Designing a nanobody against a Gemmatimonadota DUF3006 protein

This site on the DUF3006 domain-containing protein from Gemmatimonadota asks a binder to cover hydrophobic side chains while accommodating the charges beside them. A helix presents acidic groups near isoleucines, and a neighbouring strand alternates arginines with leucines. All structures here are predicted, and every effect on binding is computed from them rather than measured.

Target: MQPNTAQYDLLERAIIDGARIMIMRRGTEYVVIPERLRLESGREVIVARHPSTGHRLELVIDEIDSLEAVR

Starting nanobody: QVQLVETGGGLVQPGGSLRLSCTASGFNGLFLMDNWVRQAPGKGLEWLSGIGRSGSLKYYADSVKGRFTISRDNAKNTLYLQMNSLQPDDTAVYFCAKSEELTRIRGYSEGDFDYWGQGTQVTVSS

In silico complex, binder last:
């Protein structure tokens, strides 16, 4: 996806606050805690972790379907 | 080759204002974290302010909060620092510093920023 301003604000605020977000990838919903956003070879990558296990995830923004606040 | 160029420094009287600019070239796209840092004569580097990619989330050191305003114009790939109520203690070389990463700021450390400008002198004197 290409995030709009509100989606970048949601992501950046969640990183700063240590908050959870919900992402959709390949039809599957994930709740994650994003820890950083970085540029990698011209692509934006979210470094996140799973809230329960602490397992680290790397999510390329181009490859996700959506990102939203946790309801 | 990434280059950061600061402009807008100069001599100003106490209580005065200046607006600093930092223009980036040689980078395709937008940096994820932009910062202003200063170095007073004979002192170390002091982080002043940071701003995220969208321009919505802004951060300030206590020493400048309320007096300085950071902003960015993504269409021009330009970073700004509006400095108001300047005092002699604000005299320093001011640098822009940019990062290809946004993360929670926990303090300044060497290597936190990927690119640095040459600096612009700000002098506050009667």
């Amino acid at each position: 996806m290409q995030p709009n301003t509100a989606q970048y604000d949601l992501l950046e605020r969640a990183i700063i606050d240590g908050a959870r977000i919900m992402i959709m990838r390949r039809g599957t919903e994930y709740v994650v805690i994003p820890e950083r956003l970085r540029l990698e070879s011209g692509r934006e990558v979210i470094v996140a972790r799973h809230p329960s296990t602490g397992h680290r995830l790397e999510l390329v923004i181009d490859e996700i379907d959506s990102l939203e606040a946790v309801r | 080759q990434v280059q950061l160029v600061e402009t807008g420094g100069g001599l100003v009287q106490p209580g005065g204002s200046l607006r600093l600019s930092c223009t980036a070239s040689g980078f395709n796209g937008l940096f994820l974290m932009d910062n202003w840092v200063r170095q007073a004569p004979g002192k170390g580097l002091e982080w002043l302010s940071g701003i995220g990619r969208s321009g919505s989330l802004k951060y300030y050191a206590d020493s400048v909060k309320g007096r300085f305003t950071i902003s960015r114009d993504n269409a021009k790939n330009t970073l700004y620092l509006q400095m108001n109520s300047l005092q002699p203690d604000d005299t320093a070389v001011y640098f822009c510093a940019k990062s290809e990463e946004l993360t929670r700021i926990r303090g300044y450390s060497e290597g936190d920023f990927d690119y640095w400008g040459q600096g612009t002198q700000v002098t506050v004197s009667s």

Numbering is sequential along each chain and follows no antibody scheme. At the start, the binder's CDR1 lies against the strand, CDR2 mainly faces the helix, and CDR3 touches both. Each variant introduces substitutions into the reference, the best nanobody so far, and is compared with it.

1. G52Q/T103L changes Gly52 in CDR2, which grazes target Glu12, and Thr103 in CDR3, which hydrogen-bonds to the target's Glu35 backbone and rests against its Arg36. Predicted affinity is far lower. No reliable pose emerges, so crowding at 52 and the loss of the threonine hydroxyl are only possible explanations.

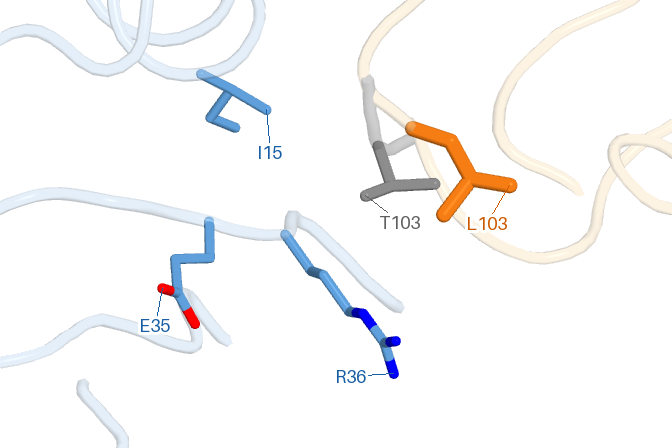
T103L near target Ile15, Glu35 and Arg36, with the old side chain gray, the new one orange and target residues blue. Here and below, any dashes link polar atoms that lie close in one sampled model; the description keeps to bonds found in a majority of the models.

2. L32T/G52S alters the same glycine along with Leu32 in CDR1, which lies across the target strand at Leu37, Arg38 and Leu39. The variant is predicted to bind more weakly. Its placement is uncertain; a shorter, more polar threonine may cover the strand poorly, but the serine could also contribute.

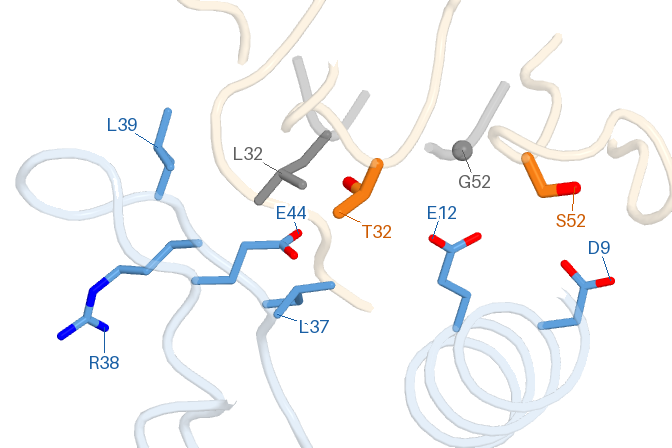
L32T/G52S with target Asp9, Glu12, Leu37, Arg38, Leu39 and Glu44.

3. R53H replaces Arg53 in CDR2, which leans on the target's Tyr8, has a backbone hydrogen bond with its Glu12 and forms a salt bridge with its Glu44. Predicted affinity decreases. The complex cannot be modelled confidently, but histidine, shorter and mostly neutral, is unlikely to reproduce the salt bridge.

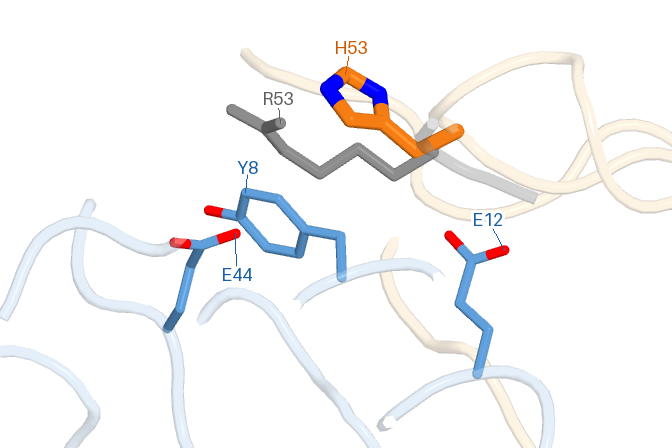
R53H beside target Tyr8, Glu12 and Glu44.

4. E100K reverses the charge of Glu100 in CDR3, which touches target Leu39 and hydrogen-bonds to it backbone to backbone. Predicted affinity is essentially unchanged, and the reference stays. Lysine keeps both interactions, although binder Phe27 loses its contact with that leucine. The sign of the charge seems to matter little here.

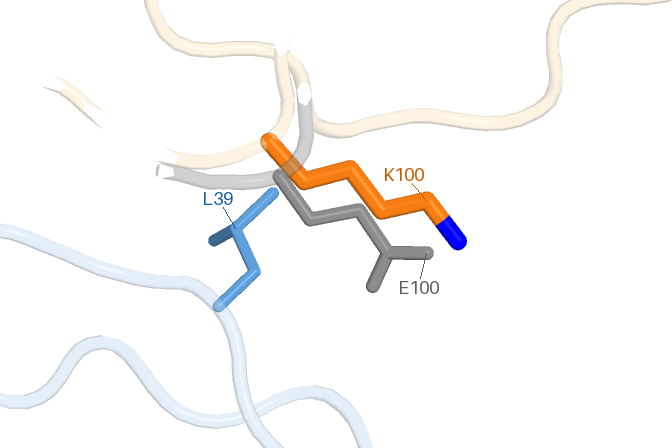
E100K next to target Leu39.

5. E100L puts leucine in place of that same glutamate against target Leu39. Predicted affinity increases, and this variant becomes the reference. The backbone bond and packing persist, so the gain probably comes from giving a hydrophobic target residue a nonpolar neighbour, which is easier to withdraw from water than glutamate or lysine.

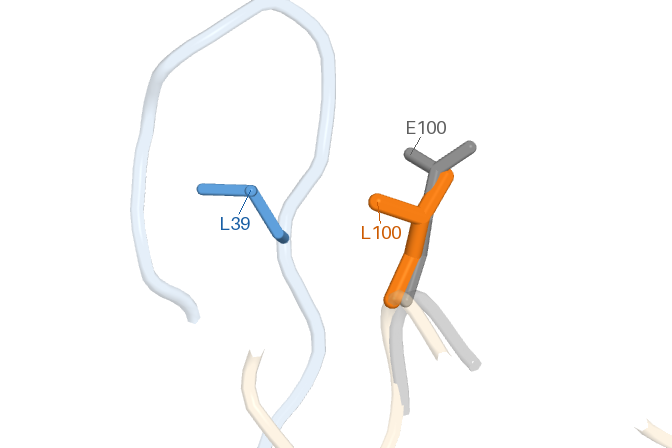
E100L next to target Leu39.

6. R53W/T103D replaces Arg53, which now also hydrogen-bonds to target Tyr8, and Thr103, which now simply rests on target Arg36. The pair is predicted to bind far more weakly and yields no dependable pose. Tryptophan cannot form a salt bridge with target Glu44, a plausible cost, though the aspartate's share is unknown.

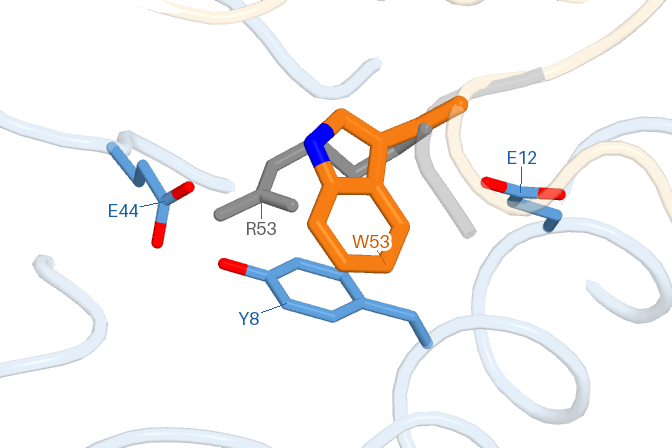
R53W with target Tyr8, Glu12 and Glu44.

7. L102F/R104P acts on CDR3, where Leu102 contacts the target's Glu12 and Ile15 and pairs with its Leu37 backbone, while Arg104 touches target Ile16. Predicted affinity is higher, and both substitutions are carried forward. Phe102 retains the leucine's contacts and extends to target Ile16, and Pro104 settles against target Ile15. Elsewhere, binder Leu32 reaches target Glu44 and binder Glu101 stops packing against target Arg36. Fuller coverage of the helix's isoleucines may explain the gain, which cannot be assigned to either substitution alone.

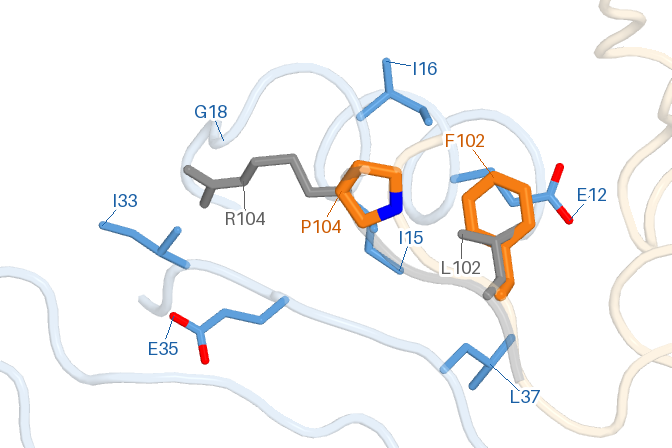
L102F/R104P among target residues including Glu12, Ile15, Ile16 and Leu37.

8. L100I exchanges Leu100, on target Leu39, for its isomer. Predicted affinity holds about level, so the reference keeps leucine. Isoleucine preserves the packing and backbone bond, while binder Leu32 slips off target Glu44. Either aliphatic shape appears acceptable at this position.

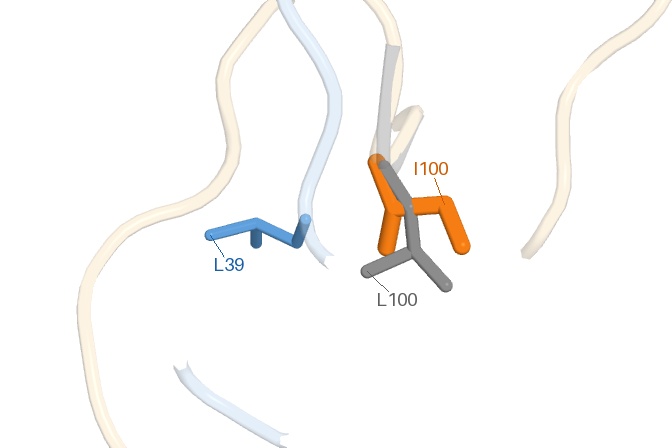
L100I beside target Leu39.

9. S54Y/F102S changes Ser54 in CDR2, which touches the target's Thr5 and Tyr8 and hydrogen-bonds to its Asp9, together with Phe102 on the helix. Predicted affinity decreases sharply, and no trustworthy pose remains. Serine would leave the isoleucines less covered, and tyrosine may crowd the start of the helix; either could be responsible.

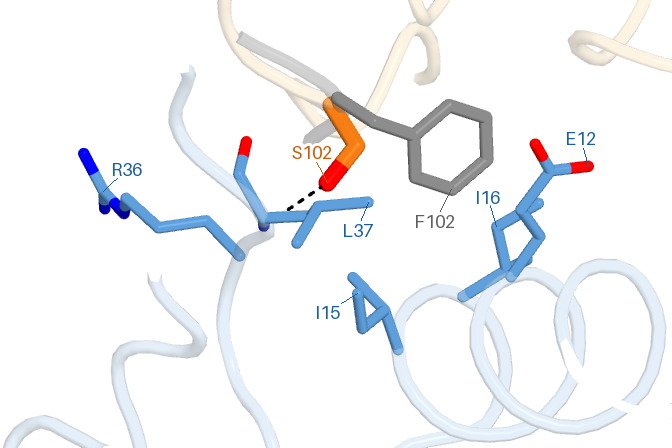
F102S with target Glu12, Ile15, Ile16, Arg36 and Leu37.

10. R53G/T103S removes the Arg53 side chain from target Tyr8 and Glu44 and trims a methyl from Thr103, beside target Arg36. This variant is predicted to bind more weakly. Gly53 keeps only the backbone hydrogen bond with target Glu12, and Ser103 merely skims the surface. Binder Glu101 regains packing against target Arg36, while binder Leu32 leaves target Glu44. The lost side-chain interactions at 53 and 103 are the likely cost.

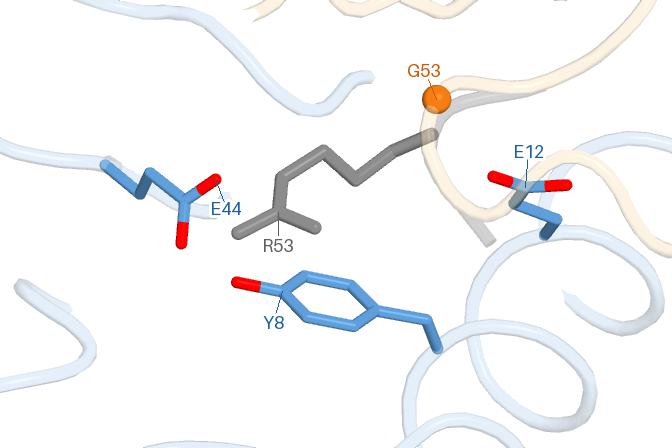
R53G near target Tyr8, Glu12 and Glu44.

11. L100K/F102Y replaces Leu100, against target Leu39, and Phe102, against target Glu12, Ile15 and Ile16. Predicted affinity is much lower, with no well-defined complex. Lysine presumably surrenders the earlier gain from leucine. Since it previously matched glutamate, the size of this drop hints that the tyrosine hydroxyl is also poorly accommodated.

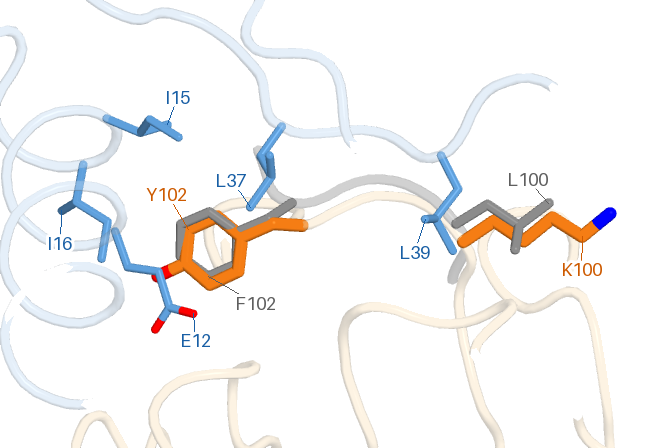
L100K/F102Y with target Glu12, Ile15, Ile16, Leu37 and Leu39.

12. G52N/R53F alters Gly52, close to target Glu12, and Arg53, which spans target Tyr8 and Glu44. The result is a large decrease in predicted affinity. Asn52 hydrogen-bonds to target Glu12 and binder Phe31 meets target Tyr8, but Phe53 finds no stable partner, and binder Leu32 loses target Arg38, Leu39 and Glu44. The new contacts apparently cannot make up for those losses.

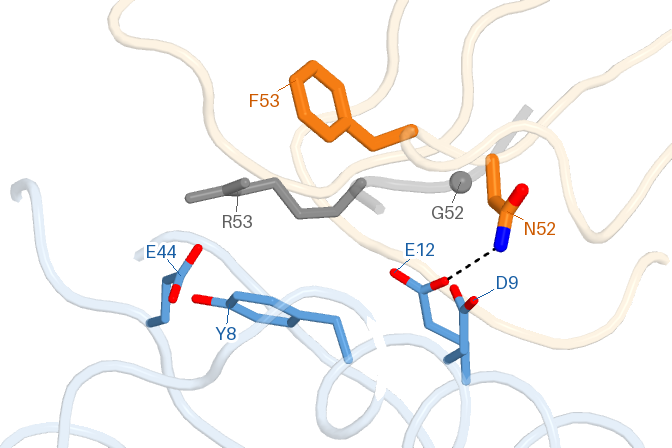
G52N/R53F beside target Tyr8, Asp9, Glu12 and Glu44.

13. F27M/G52R changes Phe27 in CDR1, which sits against target Leu39, and again Gly52 near target Glu12. The variant is predicted to bind much more weakly. Met27 makes no lasting contact. Arg52 lies against target Tyr8 and Glu12 and forms a salt bridge with the latter, while binder Arg53 loses its hold on both. The new arginine seems to displace its neighbour, although losing the ring at 27 may also matter.

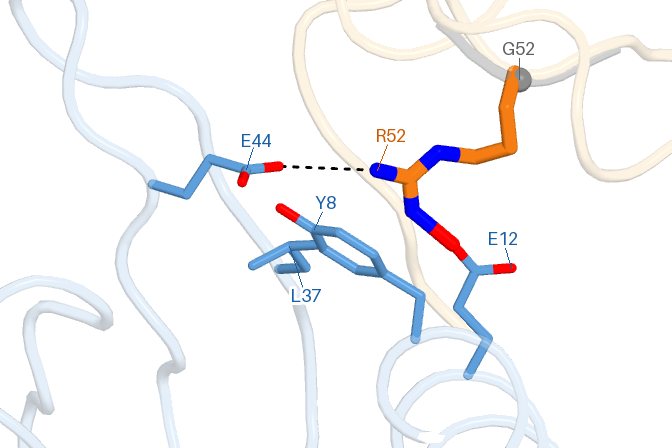
G52R with target Tyr8, Glu12, Leu37 and Glu44, the old binder superimposed on the new pose.

14. L32D introduces a carboxylate where Leu32 contacts target Leu37, Arg38, Leu39 and Glu44. Predicted affinity decreases steeply. There is no reliable pose to inspect, but aspartate would offer less nonpolar surface to the strand and could be repelled by the target glutamate.

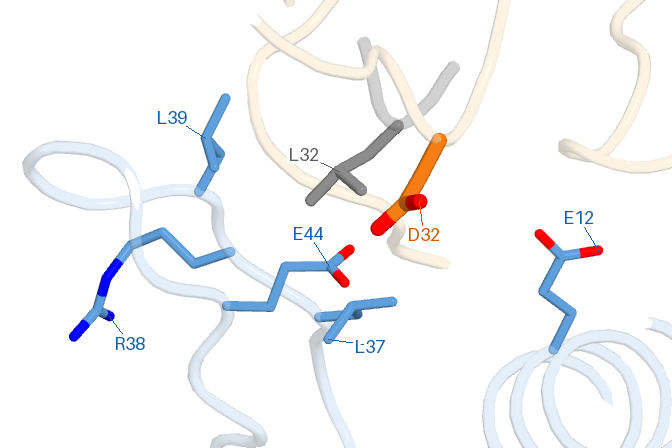
L32D among target Glu12, Leu37, Arg38, Leu39 and Glu44.

15. F102I substitutes a branched aliphatic side chain for the ring covering target Glu12, Ile15 and Ile16. Predicted affinity is far lower. Ile102 keeps the backbone bond and now packs against target Leu37, but misses target Ile16. The binder's Phe27, Leu32 and Pro104 also lose contacts. Leucine supported a defined pose here earlier, so branching close to the backbone, as well as shorter reach, may unsettle the fit.

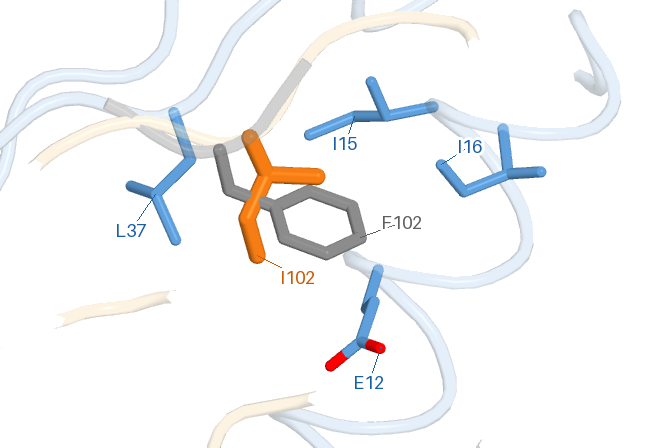
F102I with target Glu12, Ile15, Ile16 and Leu37.

16. M33L/S56R changes Met33 in CDR1, which has no persistent target contact, and Ser56 in CDR2, which hydrogen-bonds to target Asp9. This variant is predicted to bind more tightly and becomes the reference. Leu33 still makes no consistent contact, while Arg56 lies against target Thr5 and Asp9. Binder Ser54 gains packing with target Asp9 and hydrogen bonds with target Glu12, and binder Leu32 releases target Glu44. A positive charge may suit this acidic stretch, although no salt bridge appears for Arg56, and an indirect effect of Leu33 remains possible.

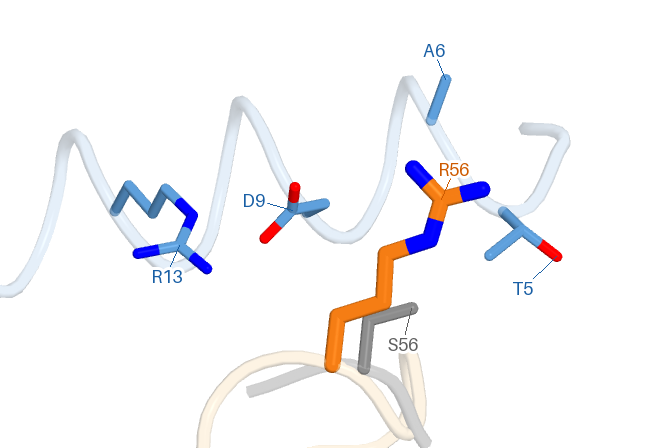
S56R near target Thr5, Ala6, Asp9 and Arg13.

The best design overall is variant 16, carrying M33L/S56R/E100L/L102F/R104P. Its interface is modelled with confidence, and its predicted affinity is far higher than that of the starting nanobody.

Final nanobody: QVQLVETGGGLVQPGGSLRLSCTASGFNGLFLLDNWVRQAPGKGLEWLSGIGRSGRLKYYADSVKGRFTISRDNAKNTLYLQMNSLQPDDTAVYFCAKSLEFTPIRGYSEGDFDYWGQGTQVTVSS

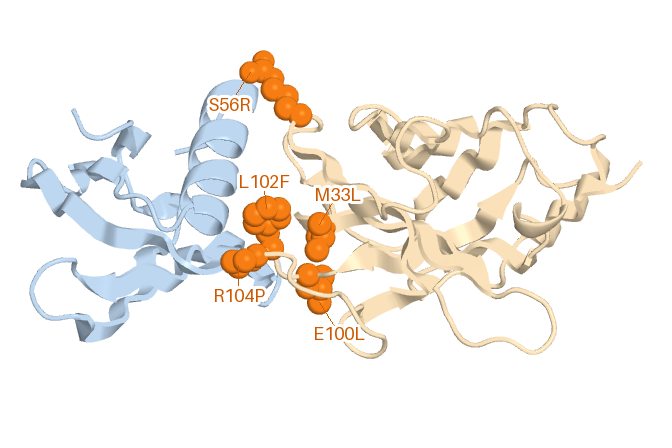
The final complex, with the target pale blue, the binder pale orange and side chains that differ from the start as orange spheres.

Along the target strand, the predictions favor backbone pairing from binder positions 100 and 102 to target Leu39 and Leu37, surrounded by nonpolar side chains: leucine or isoleucine at 100, with Leu32 and Phe27 retained. Binder Glu101 supplies a salt bridge to target Arg36, which binder Thr103 also touches. Over the target's Ile15 and Ile16 they favor Phe102 together with Pro104, with binder Tyr59 alongside.

On the polar side, they favor keeping binder Arg53 for target Tyr8 and Glu44, flanked by small Gly52 and Ser54, and adding Arg56 in combination with Leu33. The clearest things to avoid are aspartate at 32, isoleucine at 102 and replacement of Arg53. Every variant that enlarges Gly52, replaces Thr103 or puts a hydroxyl at 102 also has lower predicted affinity, though those changes always come with a second substitution.